Side-chain swaps in a nanobody directed at a bacterial lipoprotein

The starting design was a nanobody modelled against the strands and an adjoining loop of its target, a bacterial lipoprotein. All structures and outcomes described here came from computation, not from experiment.

Target sequence: MAGSQVGCGQPHGERKARAMTAPDTILVSRDPYAPIVTEHDGRLMYRIYIESGHASFYRDFPVDPDAVRVLRDDAERFYFLFAALHHPYQLSATNLSDAERERTFRTILFAGRDEVEAFMTELDRASNGAVANLLRIFTQADYRQLRAGRWFDMGAGTPAA

Starting nanobody: QVQLQESGGGLVQPGGSLRLSCAASGSLDDSHVVGWYRQVPGKERELVATILGGDKTAFADSARGRFTISRGNAKNTVYLQMNNLKPEDTAVYYCWSFNPRTRRPATWGQGTQVTVSS

Here is the predicted structure of the unmutated complex.
């Protein structure tokens, strides 16, 4: 419920109603613990499950319809994005800047395969293997191949058993 | 390792209701993401409903307005209330839980059959 009342004398205390109580709609889902894409009042979000202390259990990232199409149709890019976001967003101090986040989404969802593999390899090396390890935990990815810089066609689009 | 057991399935006529339960050997409190999936033979599992934290819920479009998900008073139980059931809801229903802190793989329950037929 982000909306505010129009200010021309309308009472501020009409909470509820409305609408704020409606649950999100799932537009894209895969295996358990994987991200989901949701819609609420026209807002589209890529939601990852992530624990940061005892207070946070997820993070929502706005996406547009073109991103949703890729997330629906390309399981590998769907999971690559999850892995790329999971490490930096575990702590507020390591959150990506707006520019870094935009580059991450744009590259992983829309760049050609060679550029995505180079980008994922850079992220994985910078995190000492955390990116590849998340994919090993949540997918059938061949961990050794990921560490060697091969990301596509290595099982990352198939959920862990 | 947490074990999950689904119950409450059965045969019901269209328009009927069922309440599914997910019981865990450990906690399913607010720190756990809990979801209900369903599977028709030969098709992929579909996420039907999820609950996160105290009250953050989401539903598949096919379930919105007919299903609700809740945590039980005991911290080891989650329910799926299914109203106005349709033949298309016929499936094996599984619950699932995940604690983001431990990053362990999801634990599937045994499943409970829901059959909606005249």
């Amino acid at each position: 419920m982000a909306g505010s009342q129009v200010g021309c004398g309308q009472p501020h205390g009409e909470r509820k109603a409305r609408a704020m109580t409606a649950p999100d709609t799932i537009l894209v889902s895969r295996d358990p613990y994987a991200p989901i894409v949701t819609e609420h009042d026209g807002r589209l979000m890529y939601r990852i499950y992530i624990e940061s202390g005892h207070a946070s259990f997820y993070r929502d990232f706005p996406v547009d319809p073109d991103a949703v199409r890729v997330l629906r149709d390309d399981a590998e890019r769907f999971y690559f994005l999850f892995a790329a976001l999971h490490h930096p967003y575990q702590l507020s101090a390591t959150n990506l800047s707006d520019a870094e986040r935009e580059r991450t989404f744009r590259t992983i969802l829309f760049a050609g395969r060679d550029e995505v593999e180079a980008f994922m390899t850079e992220l994985d090396r910078a995190s000492n293997g955390a990116v590849a390890n998340l994919l090993r935990i949540f997918t059938q990815a061949d961990y050794r191949q990921l560490r060697a810089g091969r990301w596509f066609d290595m099982g990352a689009g198939t959920p862990a058993a | 390792q947490v074990q999950l057991q689904e119950s409450g399935g059965g045969l019901v006529q269209p328009g009927g209701s069922l309440r599914l339960s997910c019981a865990a050997s450990g906690s399913l409190d607010d720190s756990h993401v809990v979801g209900w999936y369903r599977q028709v033979p030969g098709k992929e599992r579909e996420l039907v409903a999820t609950i996160l934290g105290g009250d953050k819920t989401a539903f598949a479009d096919s379930a919105r307005g007919r299903f609700t998900i809740s945590r039980g008073n005991a911290k080891n139980t989650v329910y799926l209330q299914m109203n106005n059931l349709k033949p298309e809801d016929t499936a094996v229903y599984y619950c699932w839980s995940f604690n983001p802190r431990t990053r362990r793989p999801a634990t599937w329950g045994q499943g409970t059959q829901v059959t909606v037929s005249s």

With each chain numbered sequentially, Thr57 and Phe59 of the nanobody's CDR2 made backbone hydrogen bonds to the target strand carrying Asp24 and Ile26. Framework and CDR3 aromatics surrounded target Pro32, while CDR1 met target Tyr49 and CDR3 reached target Tyr33 and Glu51. Each swap was made in the working design, the best nanobody so far.

The first design carried Asp30Ser + Pro100Thr. Asp30 had grazed target Phe57, and Pro100 had rested on target Ile50 and Glu51. The modelled interface deteriorated. Ser30 made no lasting contact, and although Thr100 hydrogen-bonded to target Ser56, this may not have repaid the lost proline packing.

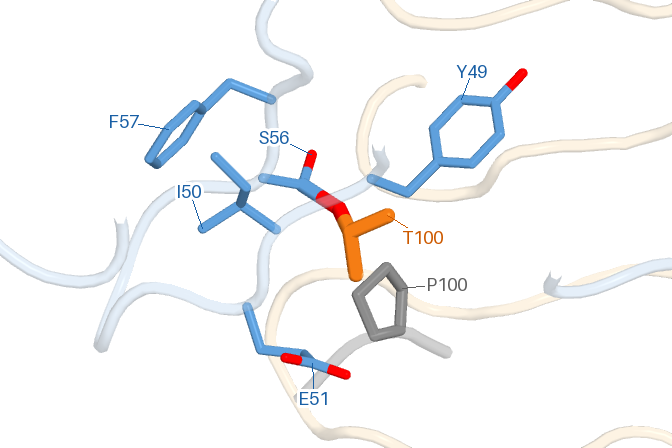
Pro100Thr near target Ile50, Glu51 and Ser56, with the old side chain gray, the new one orange and target residues blue. Only one of the repeated predictions is pictured each time, with dashes for its possible hydrogen bonds; the text goes by what most predictions agree on, which may be fewer bonds.

Gly53Leu + Pro100Asn replaced the same proline and a CDR2 glycine that brushed target Phe57. The calculation strongly disfavored the pair. No reliable pose emerged, so crowding by the larger leucine remained only a conjecture.

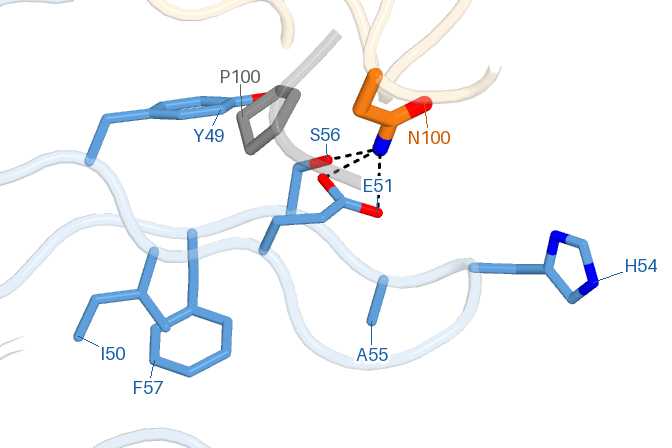
Pro100Asn near target Ile50, Glu51 and Ser56.

In Val33Pro + Phe59Leu, the valine had touched target Tyr49 and the phenylalanine target Pro23. Predicted affinity rose, and this became the working design. In a shifted pose, Pro33 lay against both target Tyr33 and Tyr49, while Leu59 preserved the packing and strand pairing. Proline stacks well on aromatic rings and stiffens a loop, which may have helped, though this comparison could not separate the two swaps.

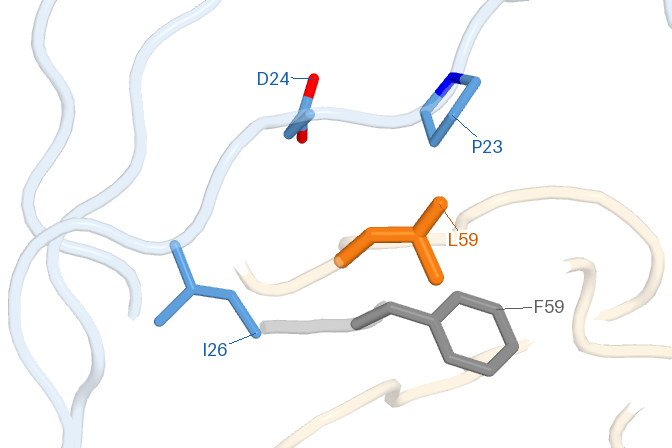
Phe59Leu beside target Pro23, Asp24 and Ile26.

Pro33Glu + Ser97Ile exchanged that tyrosine-facing proline and a CDR3 serine with no stable contact. The pair was predicted to diminish binding. Glu33 hydrogen-bonded to target Tyr49 but did not reach target Tyr33, Ile97 found no partner, and CDR2 slipped off target Tyr58. A flexible, charged side chain probably suited this aromatic patch less well.

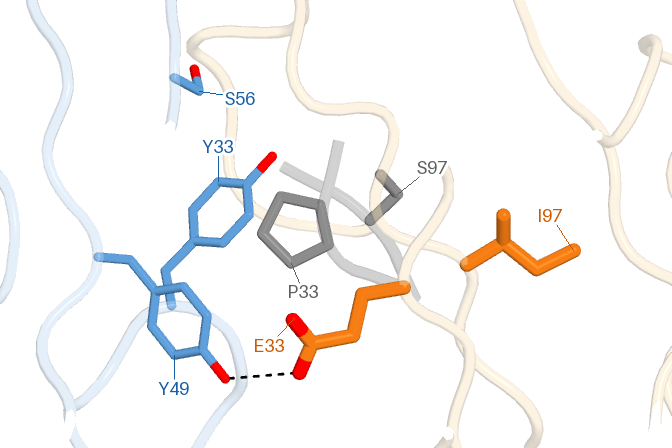
Pro33Glu + Ser97Ile with target Tyr33, Tyr49 and Ser56.

Next came Ala58Leu + Phe98Leu. Ala58 had sat against target Asp24 and Ile26, and Phe98 against target Tyr33 and Glu51. Predicted affinity fell sharply. Leu58 kept the same neighbours, Leu98 traded target Glu51 for Tyr49, and the nanobody moved. Extra bulk beside the paired strands, loss of the aromatic ring, or both could have been responsible.

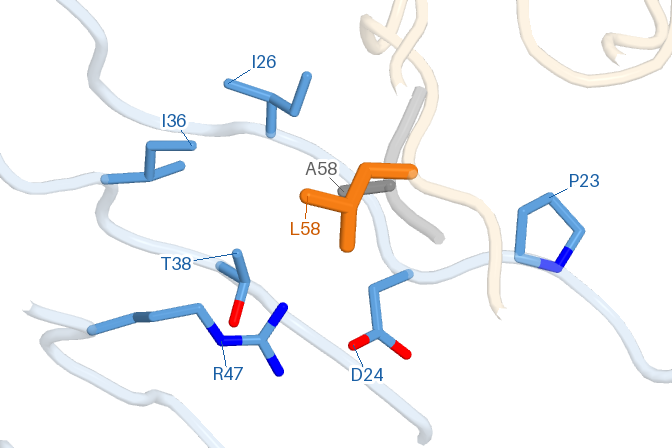
Ala58Leu among target Asp24, Ile26, Ile36 and Thr38.

Trp96Ile + Phe98Tyr altered the same phenylalanine together with a CDR3 tryptophan lying on target Pro32. The modelled interface improved, and both swaps were carried forward. Ile96 still touched that proline, while Tyr98 retained the ring's contacts and added a backbone hydrogen bond with target Tyr33. A smaller residue at 96 may have let CDR3 settle more closely, but neither swap was made alone.

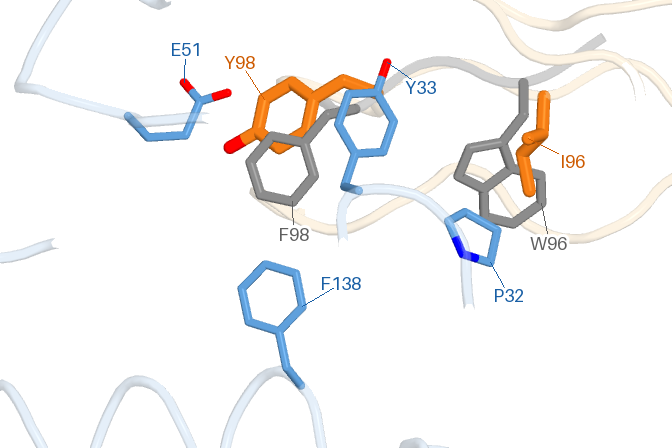
Trp96Ile + Phe98Tyr with target Pro32, Tyr33, Glu51 and Phe138.

Pro33Arg + Ala58Leu changed the proline at target Tyr33 and Tyr49 and the alanine at target Asp24 and Ile26. This design was heavily disfavored by the calculation and could not be placed with confidence. Both swaps put larger side chains at compact positions, so either might have obstructed the fit.

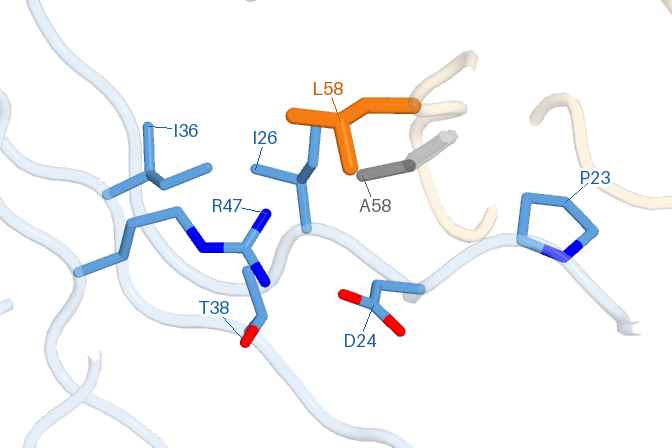
Ala58Leu with target Asp24, Ile26 and Arg47.

Leu52Ile reshaped a CDR2 side chain that leaned on target Tyr58. The swap was predicted to boost binding and joined the working design. Ile52 touched both target Tyr49 and Tyr58, and nanobody Ser97 gained a backbone hydrogen bond with target Tyr33. Since leucine and isoleucine are isomers, the gain probably came from shape, with the branch nearer the backbone fitting the two rings better.

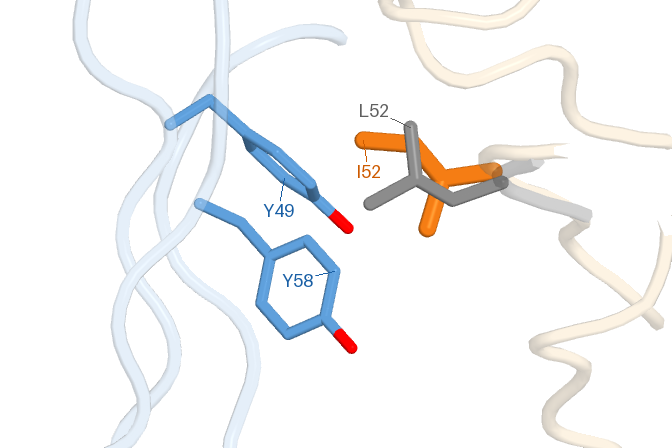
Leu52Ile beside target Tyr49 and Tyr58.

Ile52Tyr + Pro100Tyr put aromatic rings in place of that bridging isoleucine and the proline on target Glu51. Predicted affinity fell. The pose shifted, and Tyr52 hydrogen-bonded to target Arg47 and kept target Tyr58 but missed Tyr49, while Tyr100 stayed on target Glu51. Losing the bridge may have outweighed the new bond.

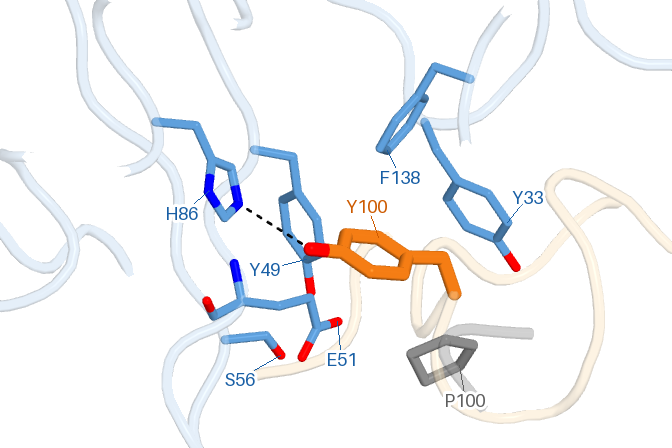
Pro100Tyr near target Tyr49, Glu51 and Ser56.

Ile52Val trimmed one carbon from the side chain spanning target Tyr49 and Tyr58. Predicted binding was about the same, and isoleucine stayed. Val52 reached only target Tyr58 and nanobody Ser97 lost its backbone bond, but nanobody His32 now touched target Tyr33, perhaps in compensation. The bridge was thus apparently dispensable with a small, β-branched residue.

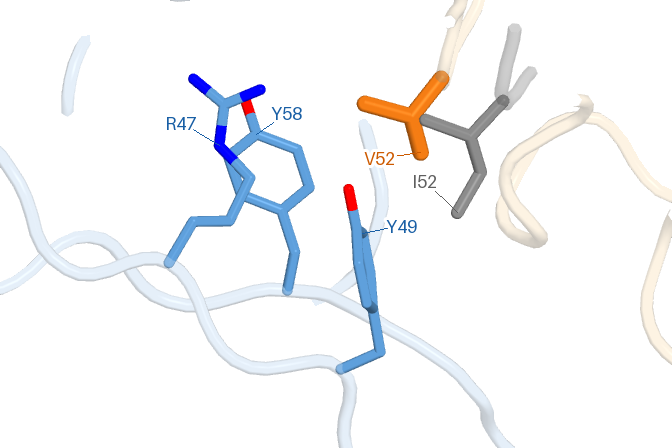
Ile52Val with target Arg47, Tyr49 and Tyr58.

Ala58Leu + Tyr98Leu replaced the alanine on target Asp24 and Ile26 and the tyrosine on target Tyr33 and Glu51. The modelled interface deteriorated severely, leaving no dependable pose to inspect. Every design containing Leu58 had fared very poorly, which suggested limited room there, although a second swap always accompanied it.

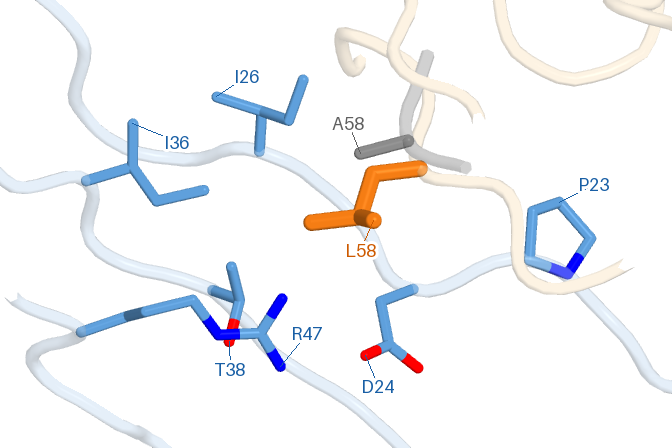
Ala58Leu beside target Pro23, Asp24 and Ile26.

Tyr98Phe removed only the hydroxyl from the ring lying against target Tyr33 and Glu51. The calculation showed no clear preference, so tyrosine was retained. Phe98 kept both packing partners without the backbone bond, and nanobody Arg104 gained a hydrogen bond to the backbone of target Ile137. The hydroxyl seemed to matter little, pointing to Trp96Ile as the likelier source of the earlier paired gain.

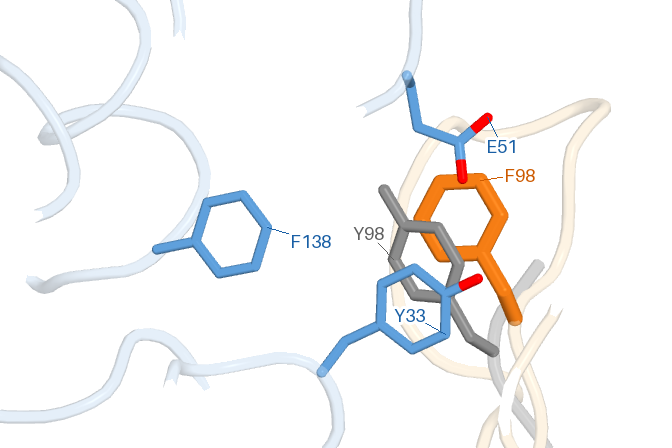
Tyr98Phe with target Tyr33, Glu51 and Phe138.

Pro100His changed the CDR3 residue resting on target Glu51. Predicted affinity held level, and proline remained. His100 had no persistent contact with the target, implying that packing at this position contributed little.

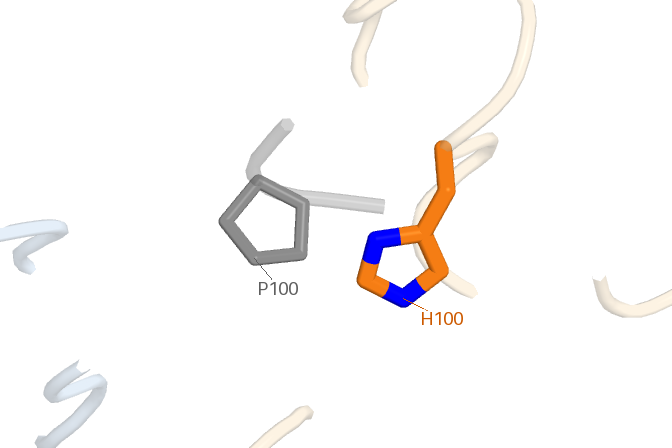
Pro100His, with the old nanobody laid onto the new pose and no target residue near enough to draw.

Pro33Ser substituted a small polar residue for the CDR1 proline on target Tyr49. It was predicted to diminish binding greatly. Ser33 still touched that tyrosine, but the pose moved, parting nanobody Ile52 from target Tyr49 and nanobody Pro105 from target Tyr33. Proline's rigidity had probably supported contacts well beyond its own.

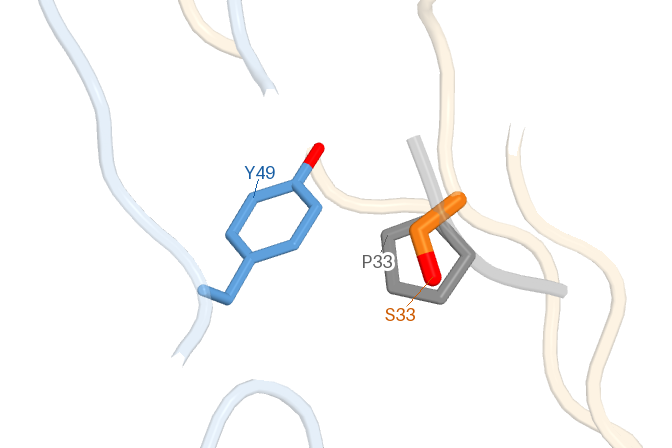
Pro33Ser beside target Tyr49.

Ile96Thr made the side chain on target Pro32 smaller and more polar. The modelled interface was essentially unchanged, and isoleucine was kept. Thr96 held the same contact, suggesting that a modest β-branched residue sufficed.

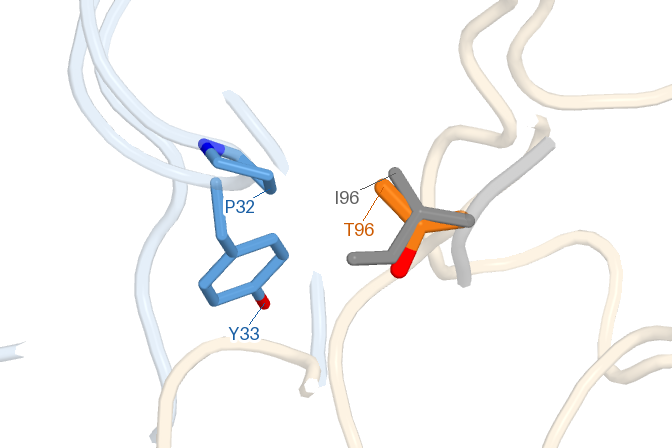
Ile96Thr near target Pro32 and Tyr33.

In His32Tyr + Pro100Asn, the CDR1 histidine had packed against and hydrogen-bonded to target Ser56, while the proline had touched target Glu51. The calculation neither favored nor disfavored the pair, and it was not adopted. Tyr32 stayed against target Ser56 but bonded to Glu51, which Asn100 only skimmed. One hydrogen bond may simply have replaced another. The tolerance of Asn100 here also cast suspicion on Gly53Leu in the earlier pairing.

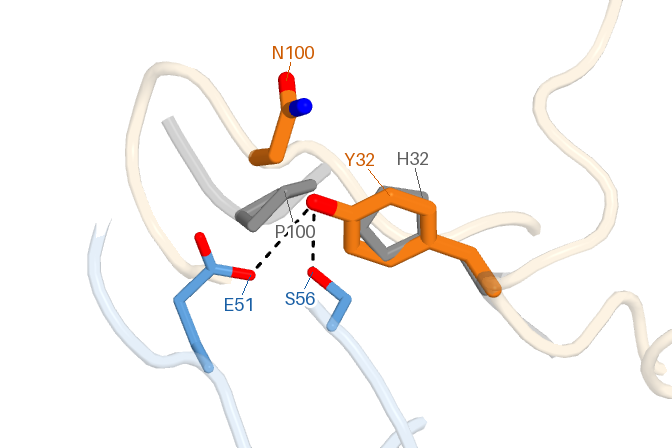
His32Tyr + Pro100Asn with target Glu51 and Ser56.

The best design overall carried Val33Pro + Leu52Ile + Phe59Leu + Trp96Ile + Phe98Tyr. Its interface was confidently modelled, and the calculation favored it far above the start.

Final nanobody: QVQLQESGGGLVQPGGSLRLSCAASGSLDDSHPVGWYRQVPGKERELVATIIGGDKTALADSARGRFTISRGNAKNTVYLQMNNLKPEDTAVYYCISYNPRTRRPATWGQGTQVTVSS

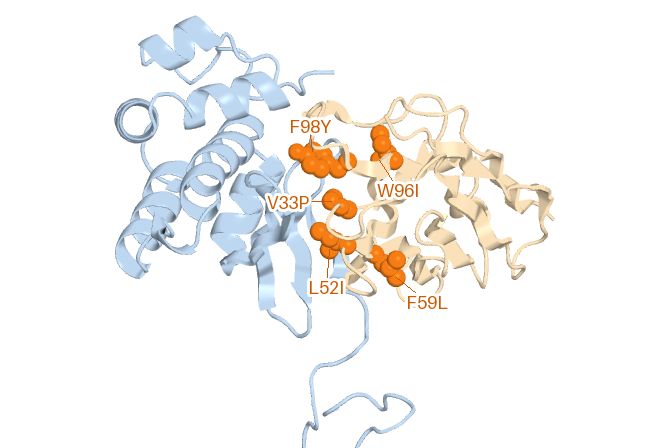
The final complex, with the target pale blue, the nanobody pale orange and side chains differing from the start shown as orange spheres.

Against this target, the predictions favored a binder that paired its backbone at positions 57 and 59 with target Asp24 and Ile26, wrapped CDR3 around target Pro32 and Tyr33, and set compact side chains against target Tyr49 and Tyr58. On the nanobody, the clearest preferences were proline at 33 and a β-branched residue, isoleucine or valine, at 52. Isoleucine or threonine served at 96 and tyrosine or phenylalanine at 98. Leucine at 59 maintained the strand pairing, and position 100 tolerated histidine or asparagine.

The predictions argued most directly against replacing the nanobody's Pro33. Leucine at 53, 58 or 98 and tyrosine at 52 also looked best avoided, though each was seen only alongside another swap. Designs that gained a side-chain hydrogen bond while giving up close packing were repeatedly disfavored.